Target: Polymerase beta nucleotidyltransferase domain-containing protein, from Bacteria: MTLLQRLDRERVERREALRLEVRQQLRDVLRRLNPASEVVIFGSVAEPFHFTETSDIDLALAAEPAGLSIYQLTGLLAEEMGRPVDVILLSECRFRDRILEEGELWTLPR
Starting binder, a nanobody: DVQLQESGGGLVQAGGSLRLSCAASGSINDFDIMGWWRQAPGKEREFVARIIVPGKPPLADSVKGRFTISIDSAENTLALQMNRLKPEDTAVYYCFAAYGYEYWGQGTQVTVSS

The predicted pose of the binder on its target:
Amino acid sequence: MTLLQRLDRERVERREALRLEVRQQLRDVLRRLNPASEVVIFGSVAEPFHFTETSDIDLALAAEPAGLSIYQLTGLLAEEMGRPVDVILLSECRFRDRILEEGELWTLPR
Amino acid sequence: DVQLQESGGGLVQAGGSLRLSCAASGSINDFDIMGWWRQAPGKEREFVARIIVPGKPPLADSVKGRFTISIDSAENTLALQMNRLKPEDTAVYYCFAAYGYEYWGQGTQVTVSS
Repeated sequence: MTLLQRLDRERVERREALRLEVRQQLRDVLRRLNPASEVVIFGSVAEPFHFTETSDIDLALAAEPAGLSIYQLTGLLAEEMGRPVDVILLSECRFRDRILEEGELWTLPR
Repeated sequence: DVQLQESGGGLVQAGGSLRLSCAASGSINDFDIMGWWRQAPGKEREFVARIIVPGKPPLADSVKGRFTISIDSAENTLALQMNRLKPEDTAVYYCFAAYGYEYWGQGTQVTVSS
């Protein structure tokens, strides 16, 4: 293995570790805020080896968040996560079927 | 406004079976997600099963192989078939649906005796 191959492998592994860490942090924040019973994670945060240091977090909800607006939820998540978060409502999204089919569903305790 | 009403709960011996049904006041095919959640005394409400409408039903790991979720479009109902019931399955079972808002039924008690 060349030095360049070793450095590239380490970069890929570090980025995958970042994705897993971000997912754990996101789950902890969502559990505390508890905005919905189910949240769909999609985009690079849900795709192994596709998340980078500059990636946004993509979430979808099947229902309006409890106790706050989508804009308030988006802002709180971005502050807590230290990166941009995009929150969409599935009932208003023309790609909802694709997101539900391909996205990753997380449940939050009620 | 959507109303959900569960039925089919009751007392059953361990190893027995029950079938829960959820009747909806609106068209069941209008939802993005429907499902079942349960709450045992002193515990948080937990996920049991969901169906993405229309789609394949994901199930919680603890009930895979024992429970089956389905939609009966003709009767406009969501069903949960529960086989090989255990005392740990004792809970109030809630029907759940989501489209724009979350909708919950009032719950039906399932009690599994040892």

The structures and binding effects described here all come from computer predictions; none was measured in a laboratory.

## G100P

Problem: The parent, meaning the best design so far, is at first the starting nanobody. Residues are counted straight along each chain. G100 sits in CDR3, and what it touches is unknown, because the model cannot place the parent on the target with any confidence. The swap is G100P. Does a rigid proline serve this loop better than a flexible glycine?

Solution: The design ranks lower, so the parent keeps G100. The model still finds no trustworthy placement, so there are no contacts to compare. Proline restricts the backbone far more than glycine does, which may be the trouble here.

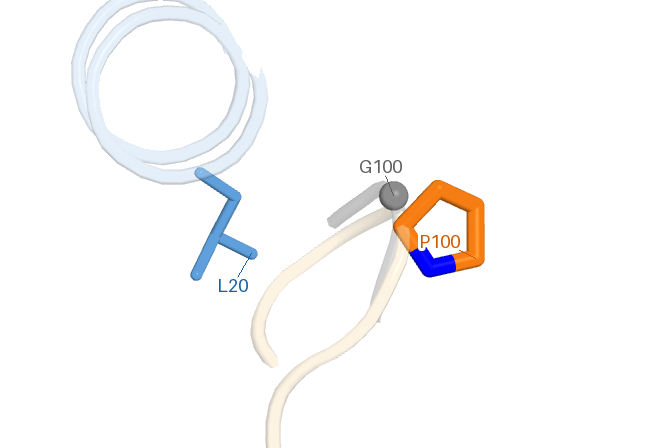
Close-up of G100P, with the old binder laid onto the new pose: old side chain gray, new one orange, and target residue L20 blue. In every panel, a dashed line is a polar contact in that particular model; the text follows the consensus of the predictions, so the two can differ.

## I33N

Problem: I33 lies in CDR1. The parent is still the starting nanobody, so this residue's partners are unknown too. I33N trades a greasy side chain for a polar one of similar size. Would you make that trade?

Solution: The swap is expected to hurt, and I33 stays. Again no reliable pose appears. The likeliest reason is the loss of nonpolar character, though without contacts that remains tentative.

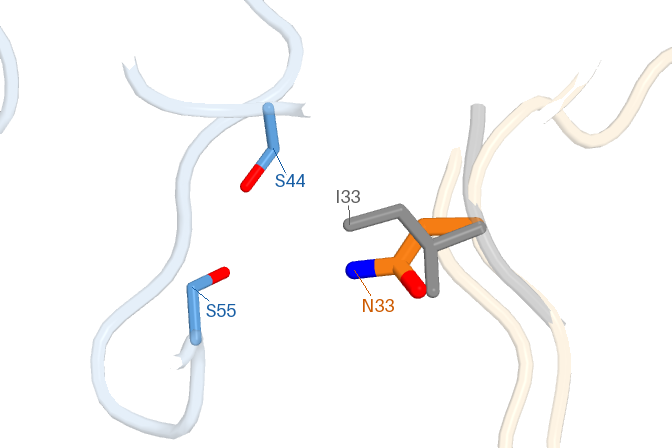
Close-up of I33N, with the old binder laid onto the new pose and target residues S44 and S55 drawn.

## V53L/Y99F/G100A/E102D

Problem: Four swaps now arrive together, and all are conservative. V53L in CDR2 adds a little bulk. In CDR3, Y99F removes a hydroxyl, G100A adds a methyl group, and E102D shortens an acid while keeping its charge. None of the old residues has a known contact. Can several gentle changes add up to something useful?

Solution: Taken together, they are predicted to be harmful, and none is carried forward. The binder still has no dependable position on the target, so the contacts explain nothing, and the result cannot be pinned on any one of the four.

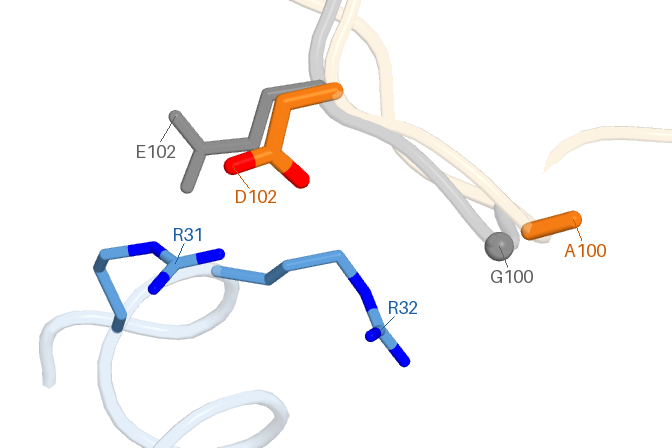
Close-up of E102D and G100A, with the old binder laid onto the new pose and target residues R31 and R32 drawn.

## D32I

Problem: D32 is a charged residue in CDR1 of the unchanged starting nanobody, with no known partner. D32I replaces the acid with a branched, greasy side chain. Is a negative charge worth more here than a nonpolar surface?

Solution: By the model, this design is more likely to bind, and it becomes the new parent. The complex now has a pose that can be read. In it, I32 packs against the target's A62, L90, S91, R96 and L100. Much of that surface is nonpolar, which probably suits isoleucine better than a charged aspartate.

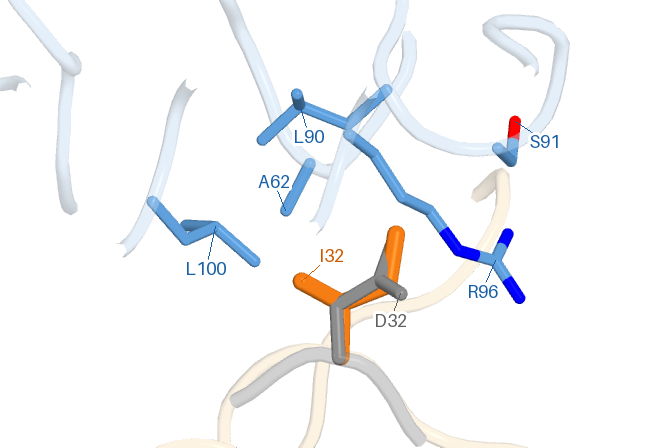
Close-up of D32I, with target residues A62, L90, S91, R96 and L100 drawn.

## G100N

Problem: With I32 in place, G100 can be seen at work: its backbone hydrogen-bonds to the backbone of the target's A62 and E64. G100N adds a polar side chain at this point in CDR3. Does the extra chemistry pay?

Solution: The swap is predicted to be harmless, with no real change in rank, so the parent keeps glycine. N100 holds its backbone bond to E64 but loses the one to A62. Its new side chain makes no listed contact, which may be why it brings no benefit.

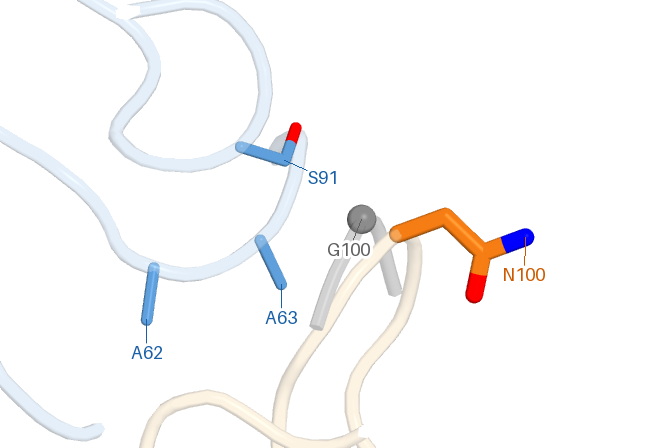
Close-up of G100N, with target residues A62, A63 and S91 drawn.

## D30G/V53S/Y99H/Y101A

Problem: Four swaps are made at once. D30 in CDR1 and V53 in CDR2 have no steady contact with the target. In CDR3, Y99 packs against the target's S91, while Y101 only grazes A63 and E64. The swaps are D30G, V53S, Y99H and Y101A, all to smaller side chains. Does the binder miss the bulk?

Solution: As a set, they are expected to enhance affinity, and all four pass into the parent. The contacts shift only a little. H99 still packs on S91, A101 lightly touches A62 as well as A63 and E64, S53 just reaches D97, and G30 touches nothing steadily. These small changes don't account for the gain, and no single swap can claim it.

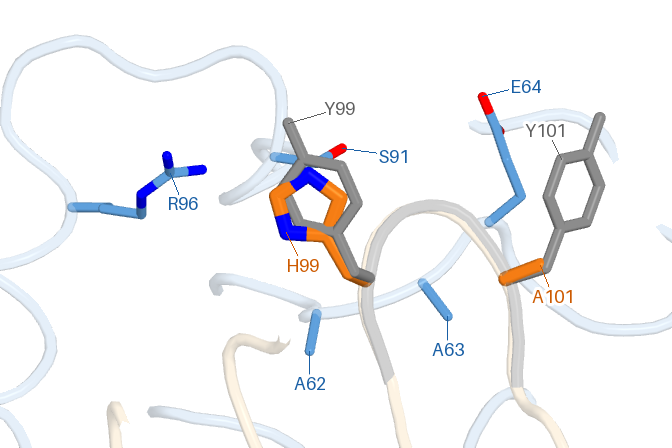
Close-up of Y99H and Y101A, with target residues A62, A63, E64, S91 and R96 drawn.

## H99W

Problem: The parent's new H99, in CDR3, packs against the target's S91. H99W puts a much larger aromatic ring in its place. Would more surface mean a better grip?

Solution: This design ranks lower, and histidine stays. W99 does gain a contact, packing on R96 as well as S91. Elsewhere, however, I32 loses its packing on A62. The bulky ring may disturb its surroundings by more than its own contact is worth.

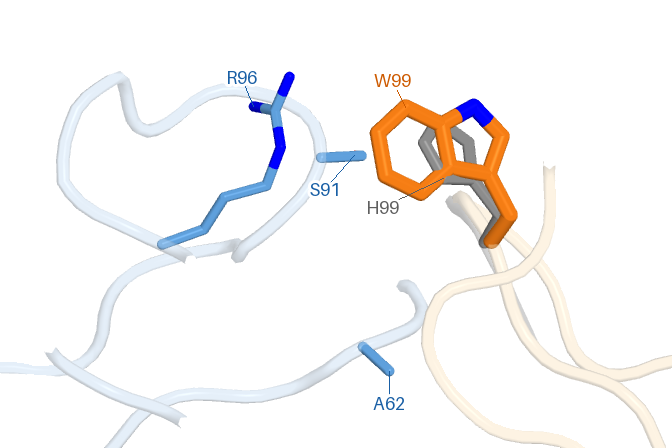
Close-up of H99W, with target residues A62, S91 and R96 drawn.

## I52L

Problem: I52, in CDR2, packs against the target's L100. I52L keeps the same atoms but moves the branch point further along the side chain. Does the shape of a greasy residue matter here?

Solution: Hardly at all, it seems: the design ranks level with the parent, which keeps isoleucine. L52 packs on L100 and also on L105. Both side chains are nonpolar and equal in size, which probably explains why the model treats them alike.

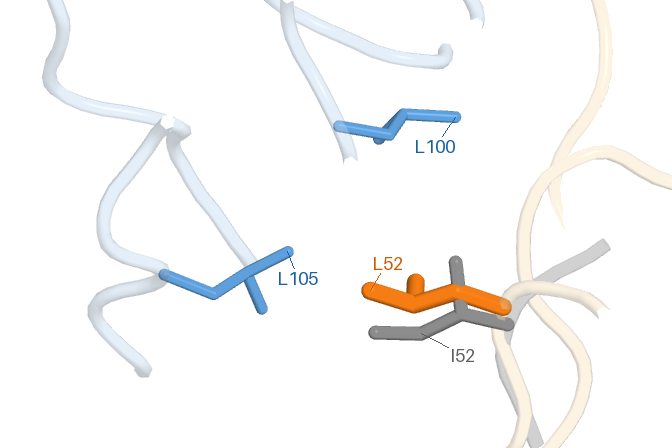
Close-up of I52L, with target residues L100 and L105 drawn.

## G100N/E102A

Problem: G100N returns, now paired with E102A. In the parent, the backbone of G100 bonds to that of the target's A62 and E64. The side chain of E102, also in CDR3, hydrogen-bonds to both the backbone and the side chain of the target's S37, and packs on it. What happens when alanine removes that acid?

Solution: The pair is predicted to be very harmful, and neither swap is kept. The model no longer finds a pose it trusts. Since G100N alone made little difference in an earlier parent, suspicion falls on E102A, whose short nonpolar side chain cannot form the hydrogen bonds to S37. The pairing leaves that unproven.

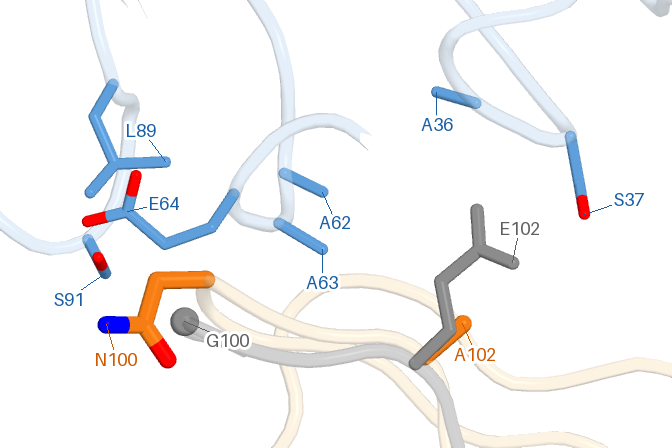
Close-up of E102A and G100N, with the variant laid onto the earlier design's pose and target residues A36, S37, A62, A63, E64, L89 and S91 drawn.

## M34V/P54N

Problem: Neither M34, in CDR1, nor P54, in CDR2, has a steady contact with the target. M34V trims one greasy residue to another, and P54N turns a nonpolar ring into a polar side chain. Can residues that touch nothing be worth changing?

Solution: Here they can. The design is more likely to bind, by the model, and both swaps join the parent. V34 still makes no steady contact, but N54 now packs on the target's D97 and L100. A polar side chain plausibly sits well beside the charged D97, though the two swaps were never separated.

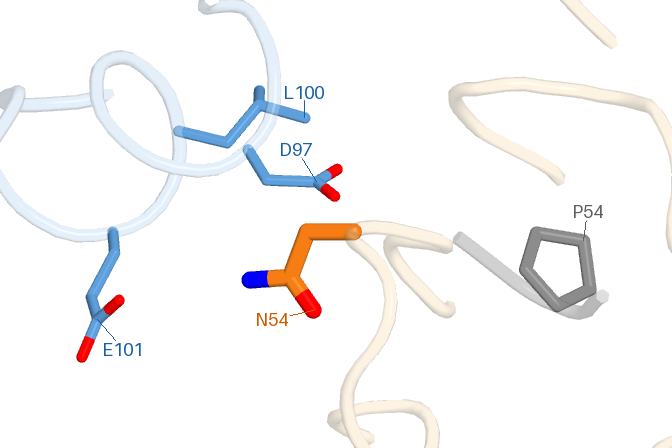
Close-up of P54N, with the old binder laid onto the new pose and target residues D97, L100 and E101 drawn.

## E102R

Problem: E102 is still in the parent, hydrogen-bonded to the backbone and side chain of the target's S37 and packed against it. E102R, made alone, turns a negative charge into a positive one on a longer side chain. Can arginine take over the job?

Solution: It is expected to hurt badly, so E102 remains. The confident pose disappears, and with it any sign of a replacement contact. Because this is a single swap, the loss belongs to position 102. The likely reason is that glutamate's bonds to S37 are gone.

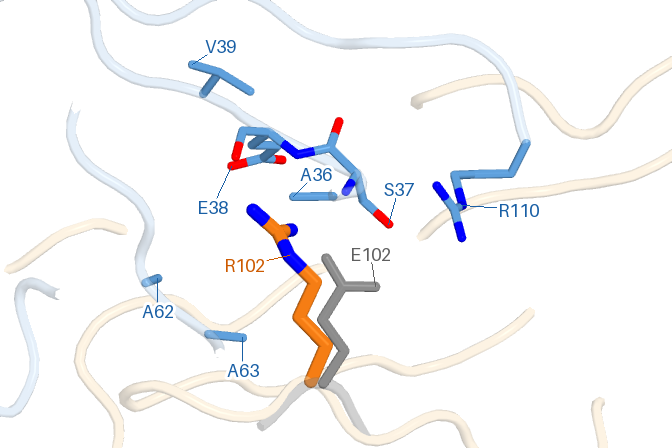
Close-up of E102R, with the variant laid onto the earlier design's pose and target residues A36, S37, E38, V39, A62, A63 and R110 drawn.

## R50F/N54Y/K56R/A101G

Problem: Three of these swaps fall in CDR2. R50 forms a salt bridge with the target's E38, hydrogen-bonds to T107 and packs on E38 and L105; N54 packs on D97 and L100; K56 forms a salt bridge with E101. In CDR3, A101 lightly touches A62 and A63. The swaps are R50F, N54Y, K56R and A101G. Which contacts could be lost without harm?

Solution: The set ranks far lower, and the parent is unchanged. No confident pose survives. R50F is a plausible culprit, since phenylalanine has no charge to pair with E38, whereas K56R at least keeps its positive charge. With four swaps together, that is only a suspicion.

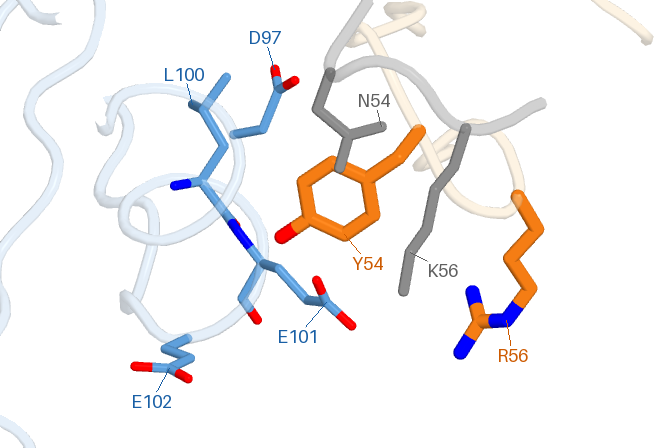
Close-up of N54Y and K56R, with the variant laid onto the earlier design's pose and target residues D97, L100, E101 and E102 drawn.

## I32L

Problem: I32, in CDR1, packs on five target residues: A62, L90, S91, R96 and L100. I32L swaps it for its isomer. Will the model notice?

Solution: Barely. The swap is predicted to be harmless, and the parent keeps isoleucine. L32 still packs on A62, L90 and S91, but no longer on R96 or L100. Nonpolar character, which both residues share, probably matters more here than exact shape.

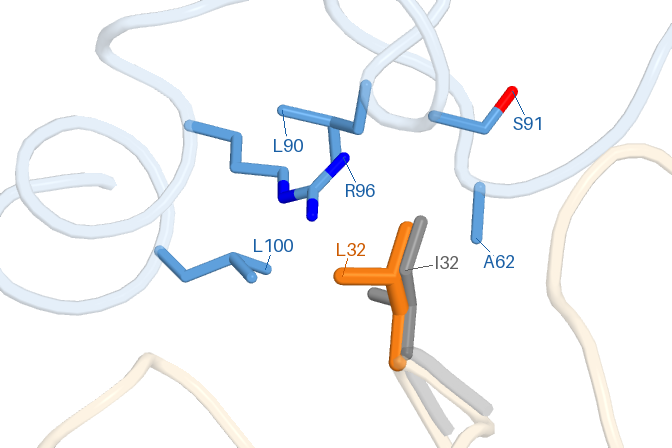
Close-up of I32L, with target residues A62, L90, S91, R96 and L100 drawn.

## G55Q/G100F

Problem: Two glycines gain side chains. G55, in CDR2, only brushes the target's D97, while the backbone of G100, in CDR3, bonds to that of A62 and E64. The swaps are G55Q and G100F. Do new side chains bring new grip?

Solution: They do bring contacts, yet the design is much less likely to bind, by the model, and both glycines stay. Q55 hydrogen-bonds to the backbone of L100 and packs on it, and F100 packs on S91. But F100 loses the backbone bond to A62, and elsewhere W37 and R50 lose contacts with T107, and N54 with L100. The added bulk may displace better contacts, though which swap is responsible is unclear.

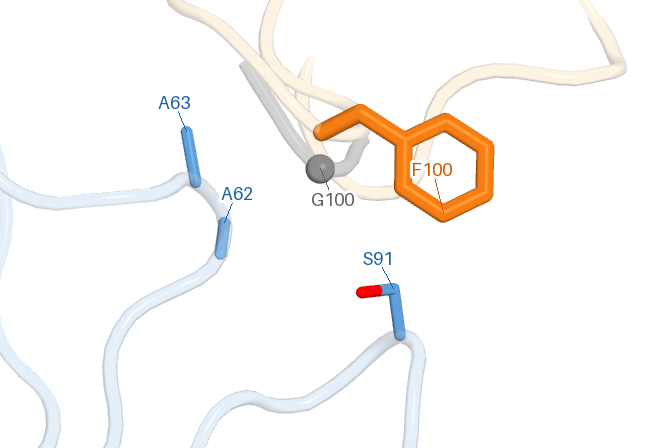
Close-up of G100F, with target residues A62, A63 and S91 drawn.

## K56R/A98D

Problem: K56, in CDR2, forms a salt bridge with the target's E101. A98, in CDR3, lightly touches A62. K56R keeps the positive charge, while A98D introduces a negative one. Can the binder afford both?

Solution: This pair is expected to reduce affinity sharply, and the parent stands. The confident pose is lost once more. A charged aspartate next to nonpolar A62 is a reasonable suspect, but K56R cannot be cleared, as it was never tried alone.

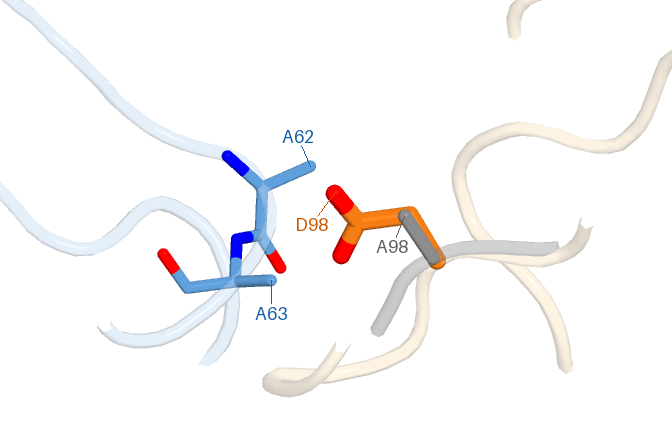
Close-up of A98D, with the variant laid onto the earlier design's pose and target residues A62 and A63 drawn.

## E102L

Problem: E102 holds the target's S37 through hydrogen bonds and packing. E102L, a single swap, offers a greasy side chain of comparable length. Could packing alone be enough?

Solution: The model expects great harm, and glutamate stays. No dependable pose remains. Leucine's side chain cannot hydrogen-bond, so the polar link to S37 is probably what the design misses.

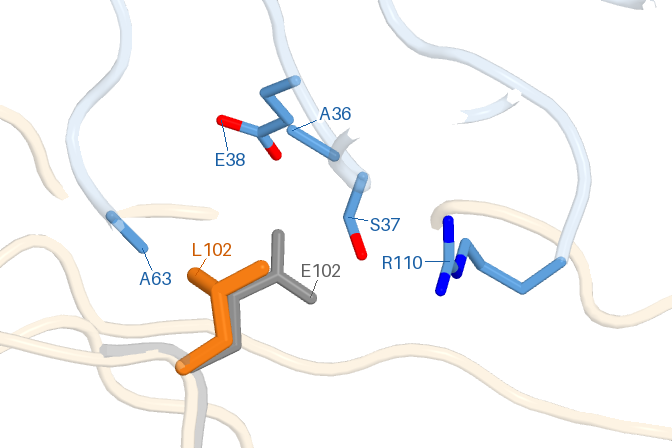
Close-up of E102L, with the variant laid onto the earlier design's pose and target residues A36, S37, E38, A63 and R110 drawn.

## I33V/N54D/F96W/E102L

Problem: E102L comes back with three companions. I33, in CDR1, packs on the target's E38 and A62; N54, in CDR2, on D97 and L100; F96, in CDR3, on S37, the residue E102 also holds. The companions are I33V, N54D and F96W. Can they make up for the loss of E102?

Solution: They don't: the design ranks far below the parent, which passes through unaltered. The pose is again unreliable. E102L is enough to explain the drop, since it did comparable damage alone. What the other three contribute stays hidden.

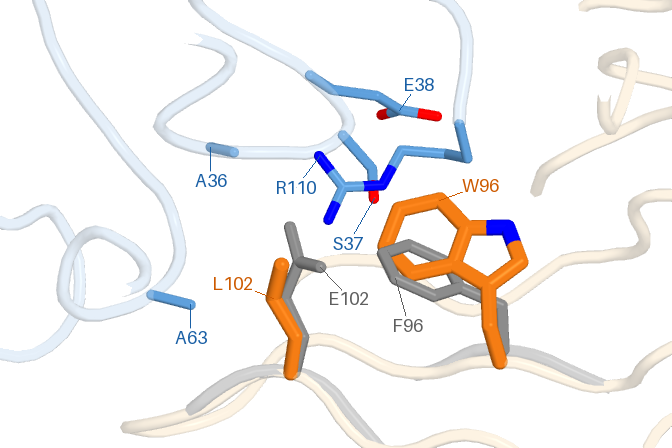
Close-up of E102L and F96W, with the variant laid onto the earlier design's pose and target residues A36, S37, E38, A63 and R110 drawn.

## P58G

Problem: P58, late in CDR2, has no steady contact with the target. P58G exchanges the most rigid residue for the most flexible. Does it matter at a position that touches nothing?

Solution: Very much, by the model: the design is far more likely to bind, and it becomes the parent. G58 touches nothing steadily either. Nearby contacts shift, as W37 trades packing on T107 for L108, and R50 gives up its packing on E38 and its hydrogen bond to T107 while keeping the salt bridge. These changes don't explain so large a gain; a more relaxed loop is one possibility.

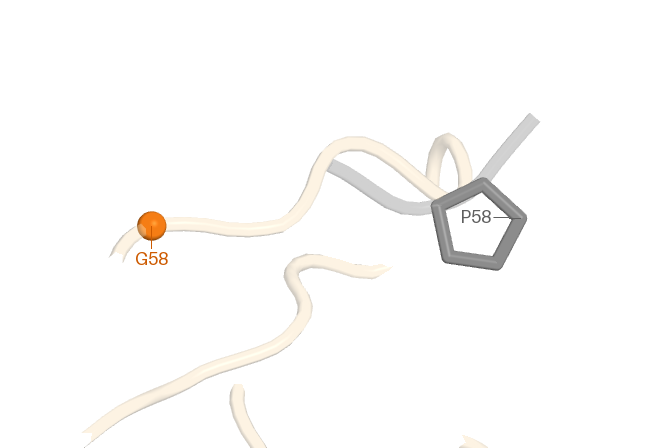
Close-up of P58G, with the old binder laid onto the new pose and no target residue near enough to be drawn.

## The best design

The overall best is this last parent, carrying D30G, D32I, M34V, V53S, P54N, P58G, Y99H and Y101A. It is predicted to be far better than the starting nanobody: DVQLQESGGGLVQAGGSLRLSCAASGSINGFIIVGWWRQAPGKEREFVARIISNGKPGLADSVKGRFTISIDSAENTLALQMNRLKPEDTAVYYCFAAHGAEYWGQGTQVTVSS

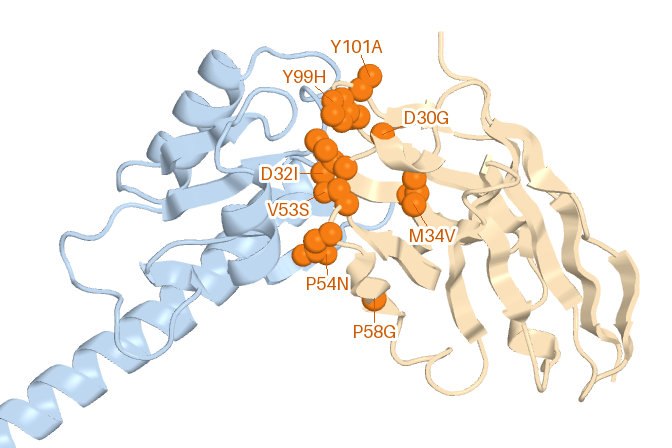
The whole final complex, with the target in pale blue, the binder in pale orange, and the side chains that differ from the start as orange spheres.

## What this target wants from a binder

The predictions favor an acid at 102 above all. Glutamate there hydrogen-bonds to the target's S37, and arginine or leucine alone each cost the design dearly. Aspartate was tried only in a group, so it remains an open question.

In CDR1, they favor greasy side chains at 32 and 33, facing A62 and its neighbors. Isoleucine and leucine do equally well at 32, while a polar asparagine at 33 hurts. Position 52 also suits either isoleucine or leucine, against L100 and L105.

At 50, a positive charge fits the target's E38, though the only test of losing it came in a group. At 100, glycine is the safest choice: asparagine alone is tolerated, proline is not, and phenylalanine failed alongside another swap. At 99, histidine is preferred to bulky tryptophan.

The framework residues W37, E44, R45, F47 and W104 also touch the target, mostly around T107 to R110, but were never varied. Finally, P58G is a reminder that a residue with no contact can still matter greatly to the prediction.